# Tuning a minibinder for a Deinococcus DksA C4-type domain protein

The starting design was a 68-residue minibinder aimed at a DksA C4-type domain-containing protein from Deinococcus. All structures and outcomes here are model predictions, and none has been tested in an experiment.

Target sequence: MTSTDEQLLQDFFRIRVIADRAVLEVACLSWEGPHTPITTWETVEELRSGMDAQARARAALEDERWFGVCTLCGERNPNGWLMTLDDECICHRCAERHRQIVF

Starting binder sequence: GPPMSFEEAEKTLEKGLKILEKHPELERHARILKKVLENGKKGKLKNPRQDYMIMVRSIEKVFKRYLQ

Predicted structure:
């Protein structure tokens, strides 16, 4: 397990209790405009008795609905931090270094 | 900042490309923007709205840094 994945588990997942139900949620990033990133929290799954929330969040890190891997550096990122160009999936750092994009 | 539609972003990028192309010192920036726009028009971008918004922000900073 990488330190990047551990940081993602801490920053992009939460447990929300609604009534008597615990729900694992993941932060999803989108853009309303070029200076307006938006975070919404989407349901990953309901956490039932005996379920390990951390294990479920780790499984969600591998789910392409929410995360992808930069083809240049190999680091996992939420989809909202990845730029797609042709067949490449590129994080912000690699896009600055290799594609002349200023963040 | 204000919200921006995909169509507004594309128009902004097309205008930005014309400006960049007049400045040889910004050739690399122009080349990348042109490629993003070409791929957007060809349907090759997986997330075209996101990529266009990133590019609008990028060319704004390039203009501020080099053309103000």

Helix 3 of the binder supplied most of the interface. Its early turns lay against target W31 to P34 and N79 to T84, and its later turns met target H35 and the tail, I101 to F103. Helix 2 reached target D86 and R99 to I101, while the binder's N-terminus ran alongside target E32 to T36.

Each candidate was made from the best design so far, called the parent, and compared with it. Residues belong to the binder unless marked as the target's.

## Candidate 1: position 58

With S to H at position 58, in helix 3, the predicted affinity for the target rose. The serine had touched target V102 and hydrogen-bonded to its backbone. Histidine kept both interactions and also reached target I101, so its ring probably covered more of the tail while remaining polar enough to bond.

Helix 2 changed partners too: R31 formed a salt bridge with target D86, K35 switched from that aspartate to target D87, and N39 bonded to D87 as well. Although M55 lost contact with target M83, this candidate became the parent.

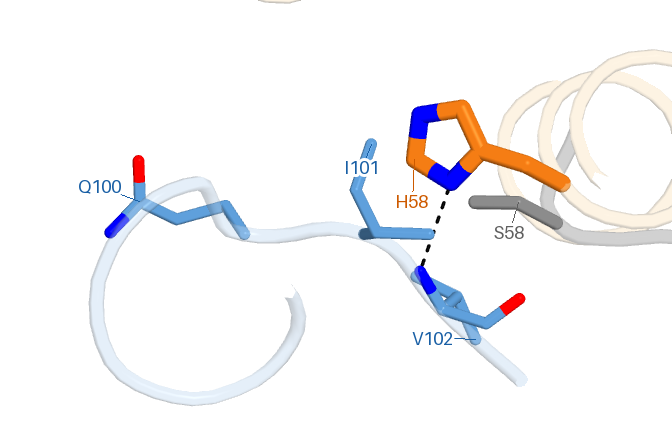
S to H at position 58 beside target Q100, I101 and V102, with the old side chain gray, the new one orange and target residues blue. In every panel, a dashed line is a polar contact in that particular model; the discussion ignores those that don't recur across predictions.

## Candidate 2: positions 46 and 51

The variant with K to Y at position 46 and D to F at position 51 lost a great deal of predicted affinity. It could not be placed reliably on the target. In the parent, K46, in the loop before helix 3, hydrogen-bonded to target N79, while D51 rested on target M83 and bonded to the backbone of target T84. Phenylalanine has no side-chain group to make that bond, but the two mutations came together and their effects could not be separated.

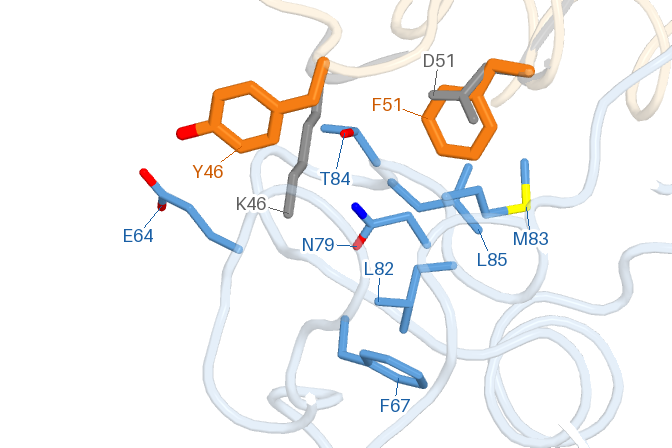
K to Y at position 46 and D to F at position 51, laid onto the parent's pose near target N79, M83 and T84.

## Candidate 3: position 50

Changing Q to N at position 50, early in helix 3, stabilized the modelled complex. Both amides sat against target W31 and G80 and bonded to the backbone of target L82. The shorter asparagine gave up a bond to the backbone of target N79 and made a new one to target W31, suggesting a better fit beside the tryptophan. M55 also regained target M83. The mutation was carried forward with H58.

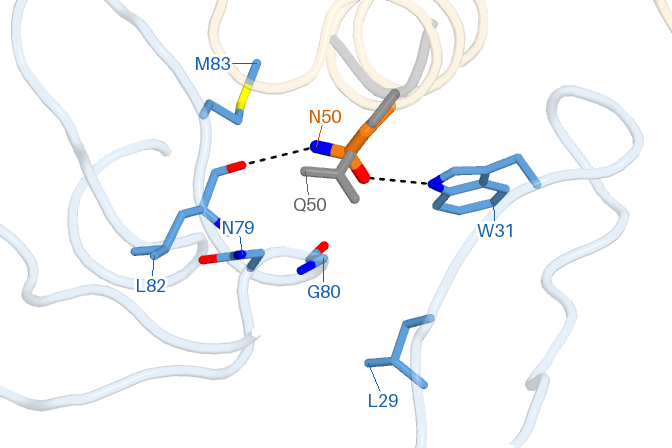
Q to N at position 50 among target W31, N79, G80 and L82.

## Candidate 4: position 58

With H to M at position 58, predicted affinity fell sharply. Methionine still touched target I101, but lost both the contact with target V102 and the bond to its backbone. K35 and N39 also let go of target D87. Serine and histidine could each donate a side-chain hydrogen bond and methionine could not, so this position seemed to need polarity as well as reach.

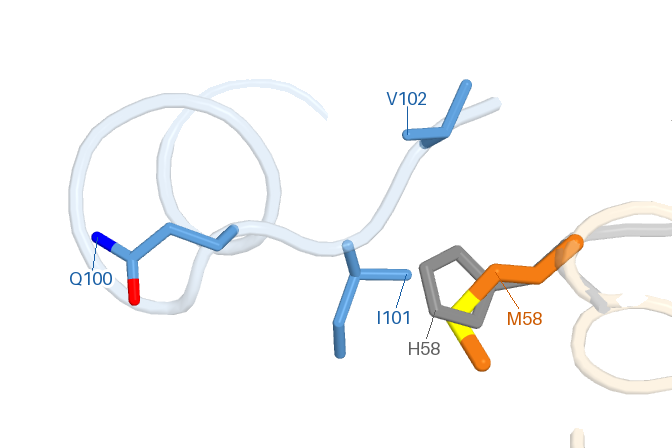
H to M at position 58 beside target Q100, I101 and V102.

## Candidate 5: positions 32 and 61

The variant with I to F at position 32 and K to R at position 61 was predicted to bind far more weakly. In helix 2, I32 had only grazed target L85, R99 and I101, whereas phenylalanine pressed against target M83, L85 and I101. In helix 3, arginine reproduced the lysine's contacts with target V102 and F103.

Despite the added packing, K35 and N39 lost target D87. The ring may have nudged helix 2 aside, though neither mutation could be blamed alone.

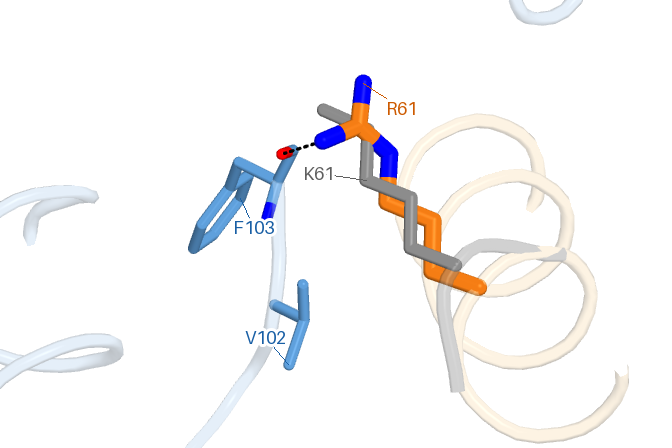
K to R at position 61 beside target V102 and F103.

## Candidate 6: position 51

Changing D to G at position 51 severely destabilized the predicted complex, leaving no dependable binding pose. Glycine removed the side chain that had lain on target M83 and bonded to the backbone of target T84, and it may also have loosened helix 3. Both candidates lacking D51 had now lost their pose, and this single mutation pointed to the aspartate as an anchor.

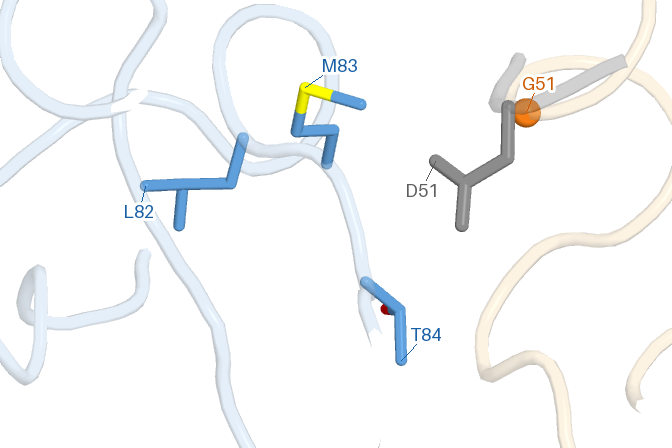
D to G at position 51 near target L82, M83 and T84.

## Candidate 7: position 32

With I to Y at position 32, the computed affinity dropped. Tyrosine replaced the isoleucine's glancing contacts with firmer ones against target L85, D86 and R99, but M55 came away from target I101. Like the earlier phenylalanine, the ring added local contact while interactions elsewhere disappeared, which suggested that the site had little room for an aromatic group.

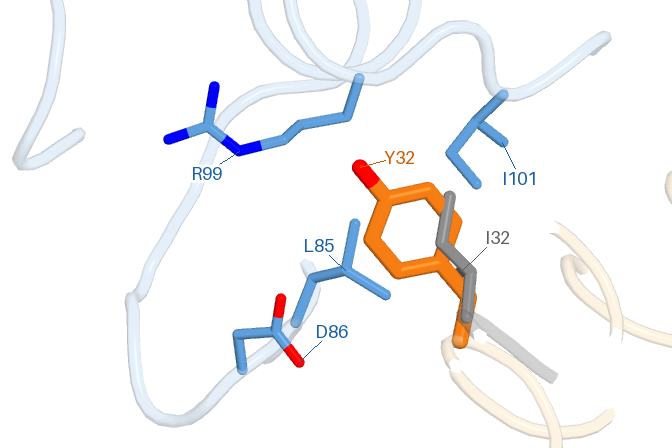
I to Y at position 32 among target L85, D86, R99 and I101.

## Candidate 8: positions 35 and 47

The variant with K to H at position 35 and N to Y at position 47 lost much of its predicted affinity. Histidine, shorter than lysine and mostly neutral, gave up the salt bridge to target D87 and merely brushed target D86. In the loop, tyrosine leaned on and bonded to target N79, which the asparagine had hardly reached.

Nearby, N50 lost its bonds to target W31 and L82. The missing charge, a disturbed loop or both could have been responsible.

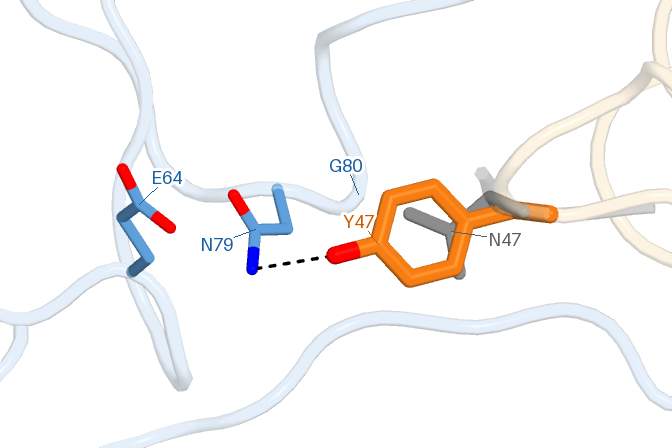
N to Y at position 47 near target E64, N79 and G80.

## Candidate 9: position 53

Changing M to Y at position 53, in helix 3, destabilized the modelled complex. Tyrosine kept the methionine's contacts with target W31, G33 and P34 and added target E32. However, R49 lost its bond to the backbone of target E32, and N50 no longer nestled against target W31. A flexible methionine probably fitted this surface with less disturbance to its neighbors than a rigid ring did.

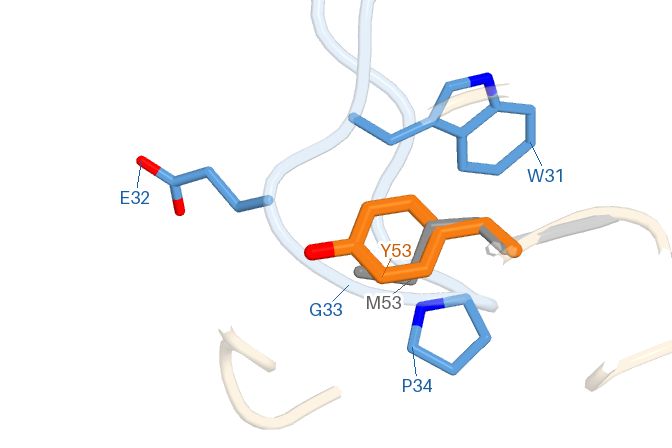
M to Y at position 53 against target W31, E32, G33 and P34.

## Candidate 10: position 46

With K to L at position 46, predicted affinity stayed about where it was. The hydrogen bond to target N79 disappeared, as did one between R57 and target H35, while the leucine's own backbone bonded to target T84. The lysine therefore appeared dispensable, but leucine offered no clear advantage and was not adopted.

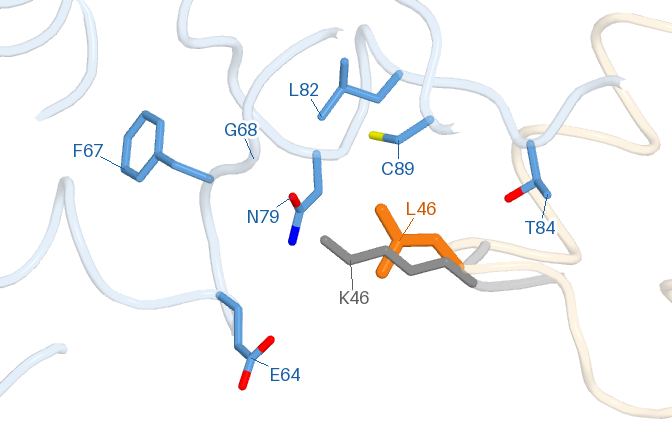
K to L at position 46 near target F67, N79, L82 and T84.

## Candidate 11: position 45

The variant with L to V at position 45 lost predicted affinity. Both side chains touched target T84 from the loop, so the local contact did not explain the result. Farther away, N39 lost target D87, M55 lost target I101 and K61 packed less against target F103. The shorter, branched valine may have subtly changed how the loop positioned the helices.

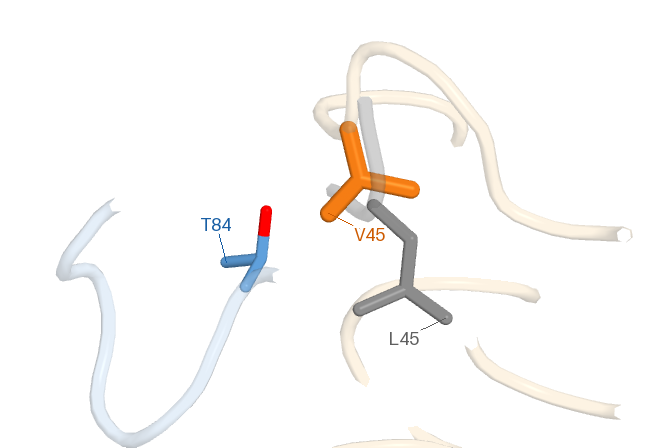
L to V at position 45 beside target T84.

## Candidate 12: positions 46 and 50

Changing K to R at position 46 together with N to D at position 50 stabilized the predicted complex. Arginine kept the bond to target N79, added one to the backbone of target F67 and lay against target L82 and C89, while its own backbone bonded to target T84. Its long side chain ends in a group that can donate several hydrogen bonds, which plausibly suited this site.

The aspartate sat against target S30 and W31 and bonded to the tryptophan's backbone. Position 50 no longer bonded to the backbone of target L82, but N47 took over that role. The gain could be credited only to the pair, and both mutations joined H58 in the new parent.

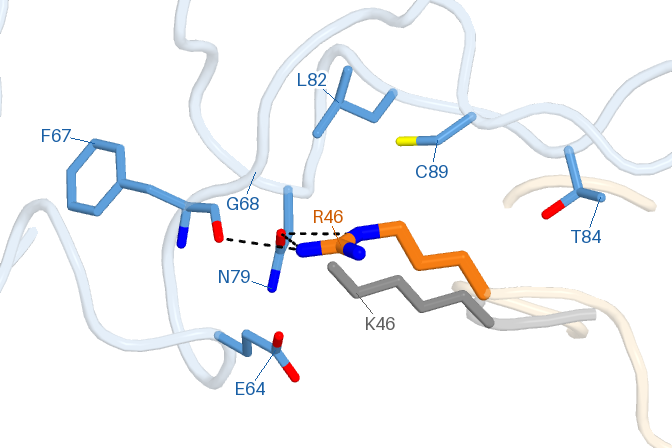
K to R at position 46 among target F67, N79, L82, T84 and C89.

## Candidate 13: position 35

With K to M at position 35, predicted affinity fell steeply. Methionine rested against target D86 but could not form the lysine's salt bridge with target D87, and N39 lost its bond there too. Since methionine is close to lysine in shape, the positive charge was probably what mattered opposite these acidic residues. That reading also fitted the earlier candidate carrying histidine here.

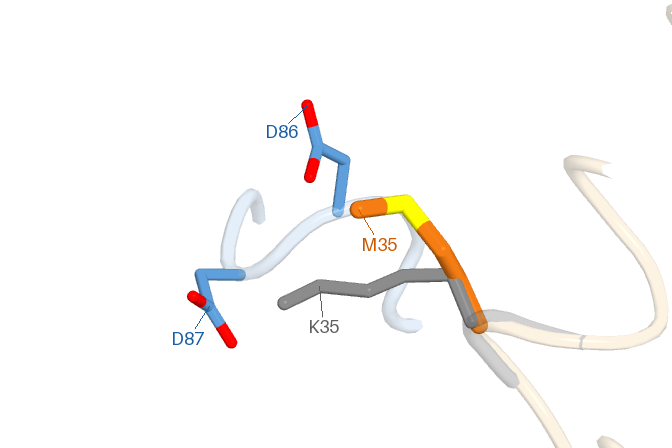
K to M at position 35 beside target D86 and D87.

## Candidate 14: position 45

The variant with L to R at position 45 suffered a large loss of predicted affinity. Leucine had touched target T84, whereas arginine found no lasting partner. K35 and N39 released target D87, and R46 lost the backbone of target F67. Taken with the valine result, this suggested that both the size and the nonpolar character of leucine helped seat the loop.

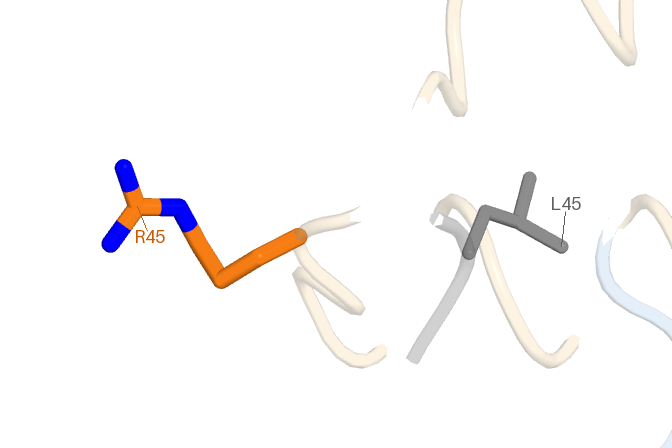
L to R at position 45, with the old binder laid onto the new pose and no target residue close enough to be drawn.

## Candidate 15: position 49

Changing R to E at position 49, early in helix 3, strongly destabilized the modelled complex. Arginine had lain along target E32 and bonded to the backbone of target W31 and E32. Glutamate made no consistent contact. It cannot donate hydrogen bonds to backbone carbonyls, and its negative charge was probably repelled by target E32.

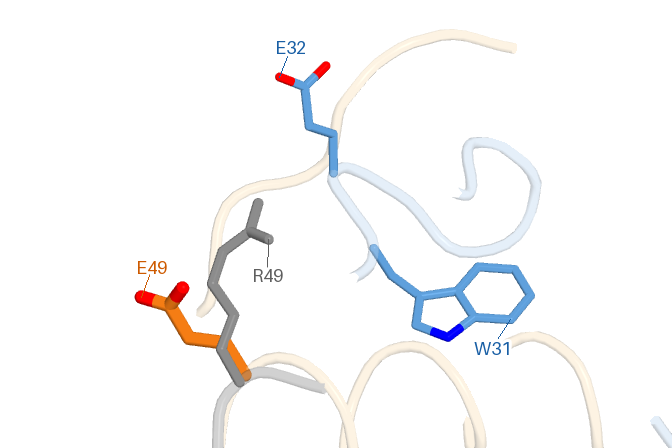
R to E at position 49 beside target W31 and E32.

## Candidate 16: position 29

With H to Y at position 29, in helix 2, the predicted affinity was essentially unchanged. Both rings only skimmed target Q100, as might be expected at the rim of an interface. R28 gained a bond to that glutamine, while R57 lost contact with target F103. The parent was retained.

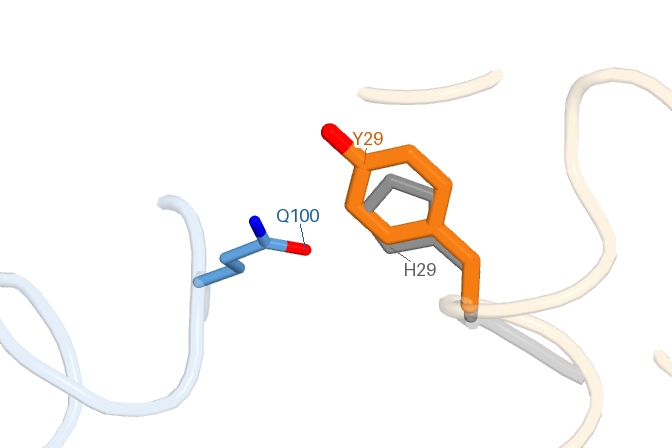
H to Y at position 29 beside target Q100.

## Candidate 17: position 62

The variant with V to A at position 62, in helix 3, lost predicted affinity. Valine had made only faint contact with target V102, and alanine made none that persisted. I54 also lost target W31, and M55 lost target I101. Valine may thus have helped indirectly, by supporting the helix's position against the target.

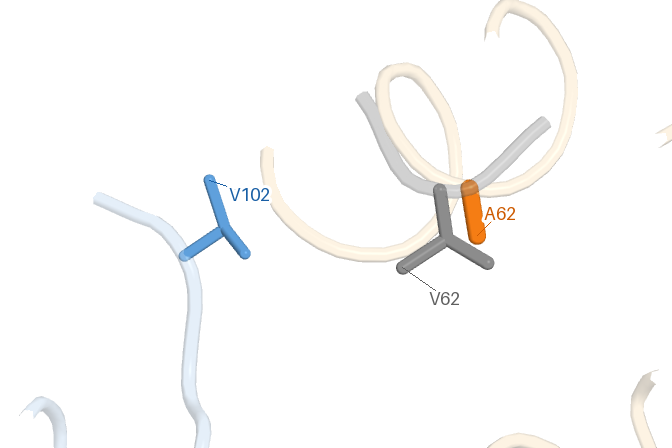
V to A at position 62 near target V102.

## The resulting design

Candidate 12 was the best overall. Relative to the start, it carried K to R at position 46, Q to D at position 50 (by way of N) and S to H at position 58. It was predicted to bind far better than the starting design, with a confidently modelled interface.

Final binder sequence: GPPMSFEEAEKTLEKGLKILEKHPELERHARILKKVLENGKKGKLRNPRDDYMIMVRHIEKVFKRYLQ

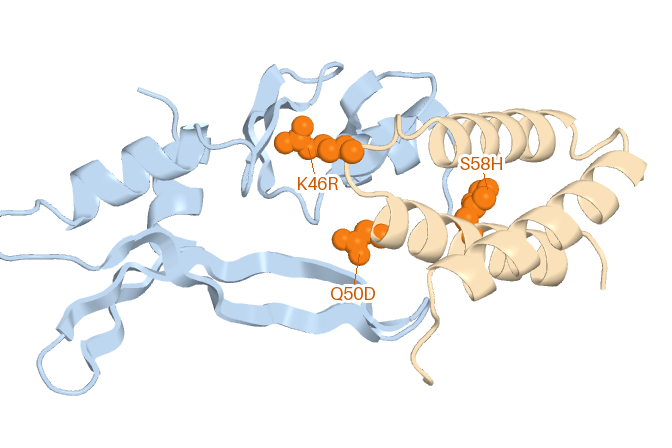
The whole final complex, with the target pale blue, the binder pale orange and the side chains that differ from the start shown as orange spheres.

## What the predictions favored against this target

The predictions favored side chains that could hydrogen-bond to exposed target backbone: arginine at position 49 for target W31 and E32, aspartate at 51 for target T84, and histidine at 58 for target V102. Position 50 did best with a short polar residue beside target W31, either asparagine or, in combination with R46 reaching target F67 and N79, aspartate. The acidic target D86 and D87 were met by R31, K35 and N39, with the positive charge at 35 appearing especially important.

Around these polar contacts, the models preferred moderately sized nonpolar residues: I32, L45, M53 and V62. Position 29 tolerated tyrosine and position 46 leucine, without clear benefit. The changes to avoid were aromatic rings at 32 and 53, smaller side chains at 45 and 62, a charge at 45, charge removal at 35, charge reversal at 49, and loss of side-chain hydrogen bonding at 51 or 58. Extra packing repeatedly failed to raise predicted affinity when neighboring interactions were lost along the way.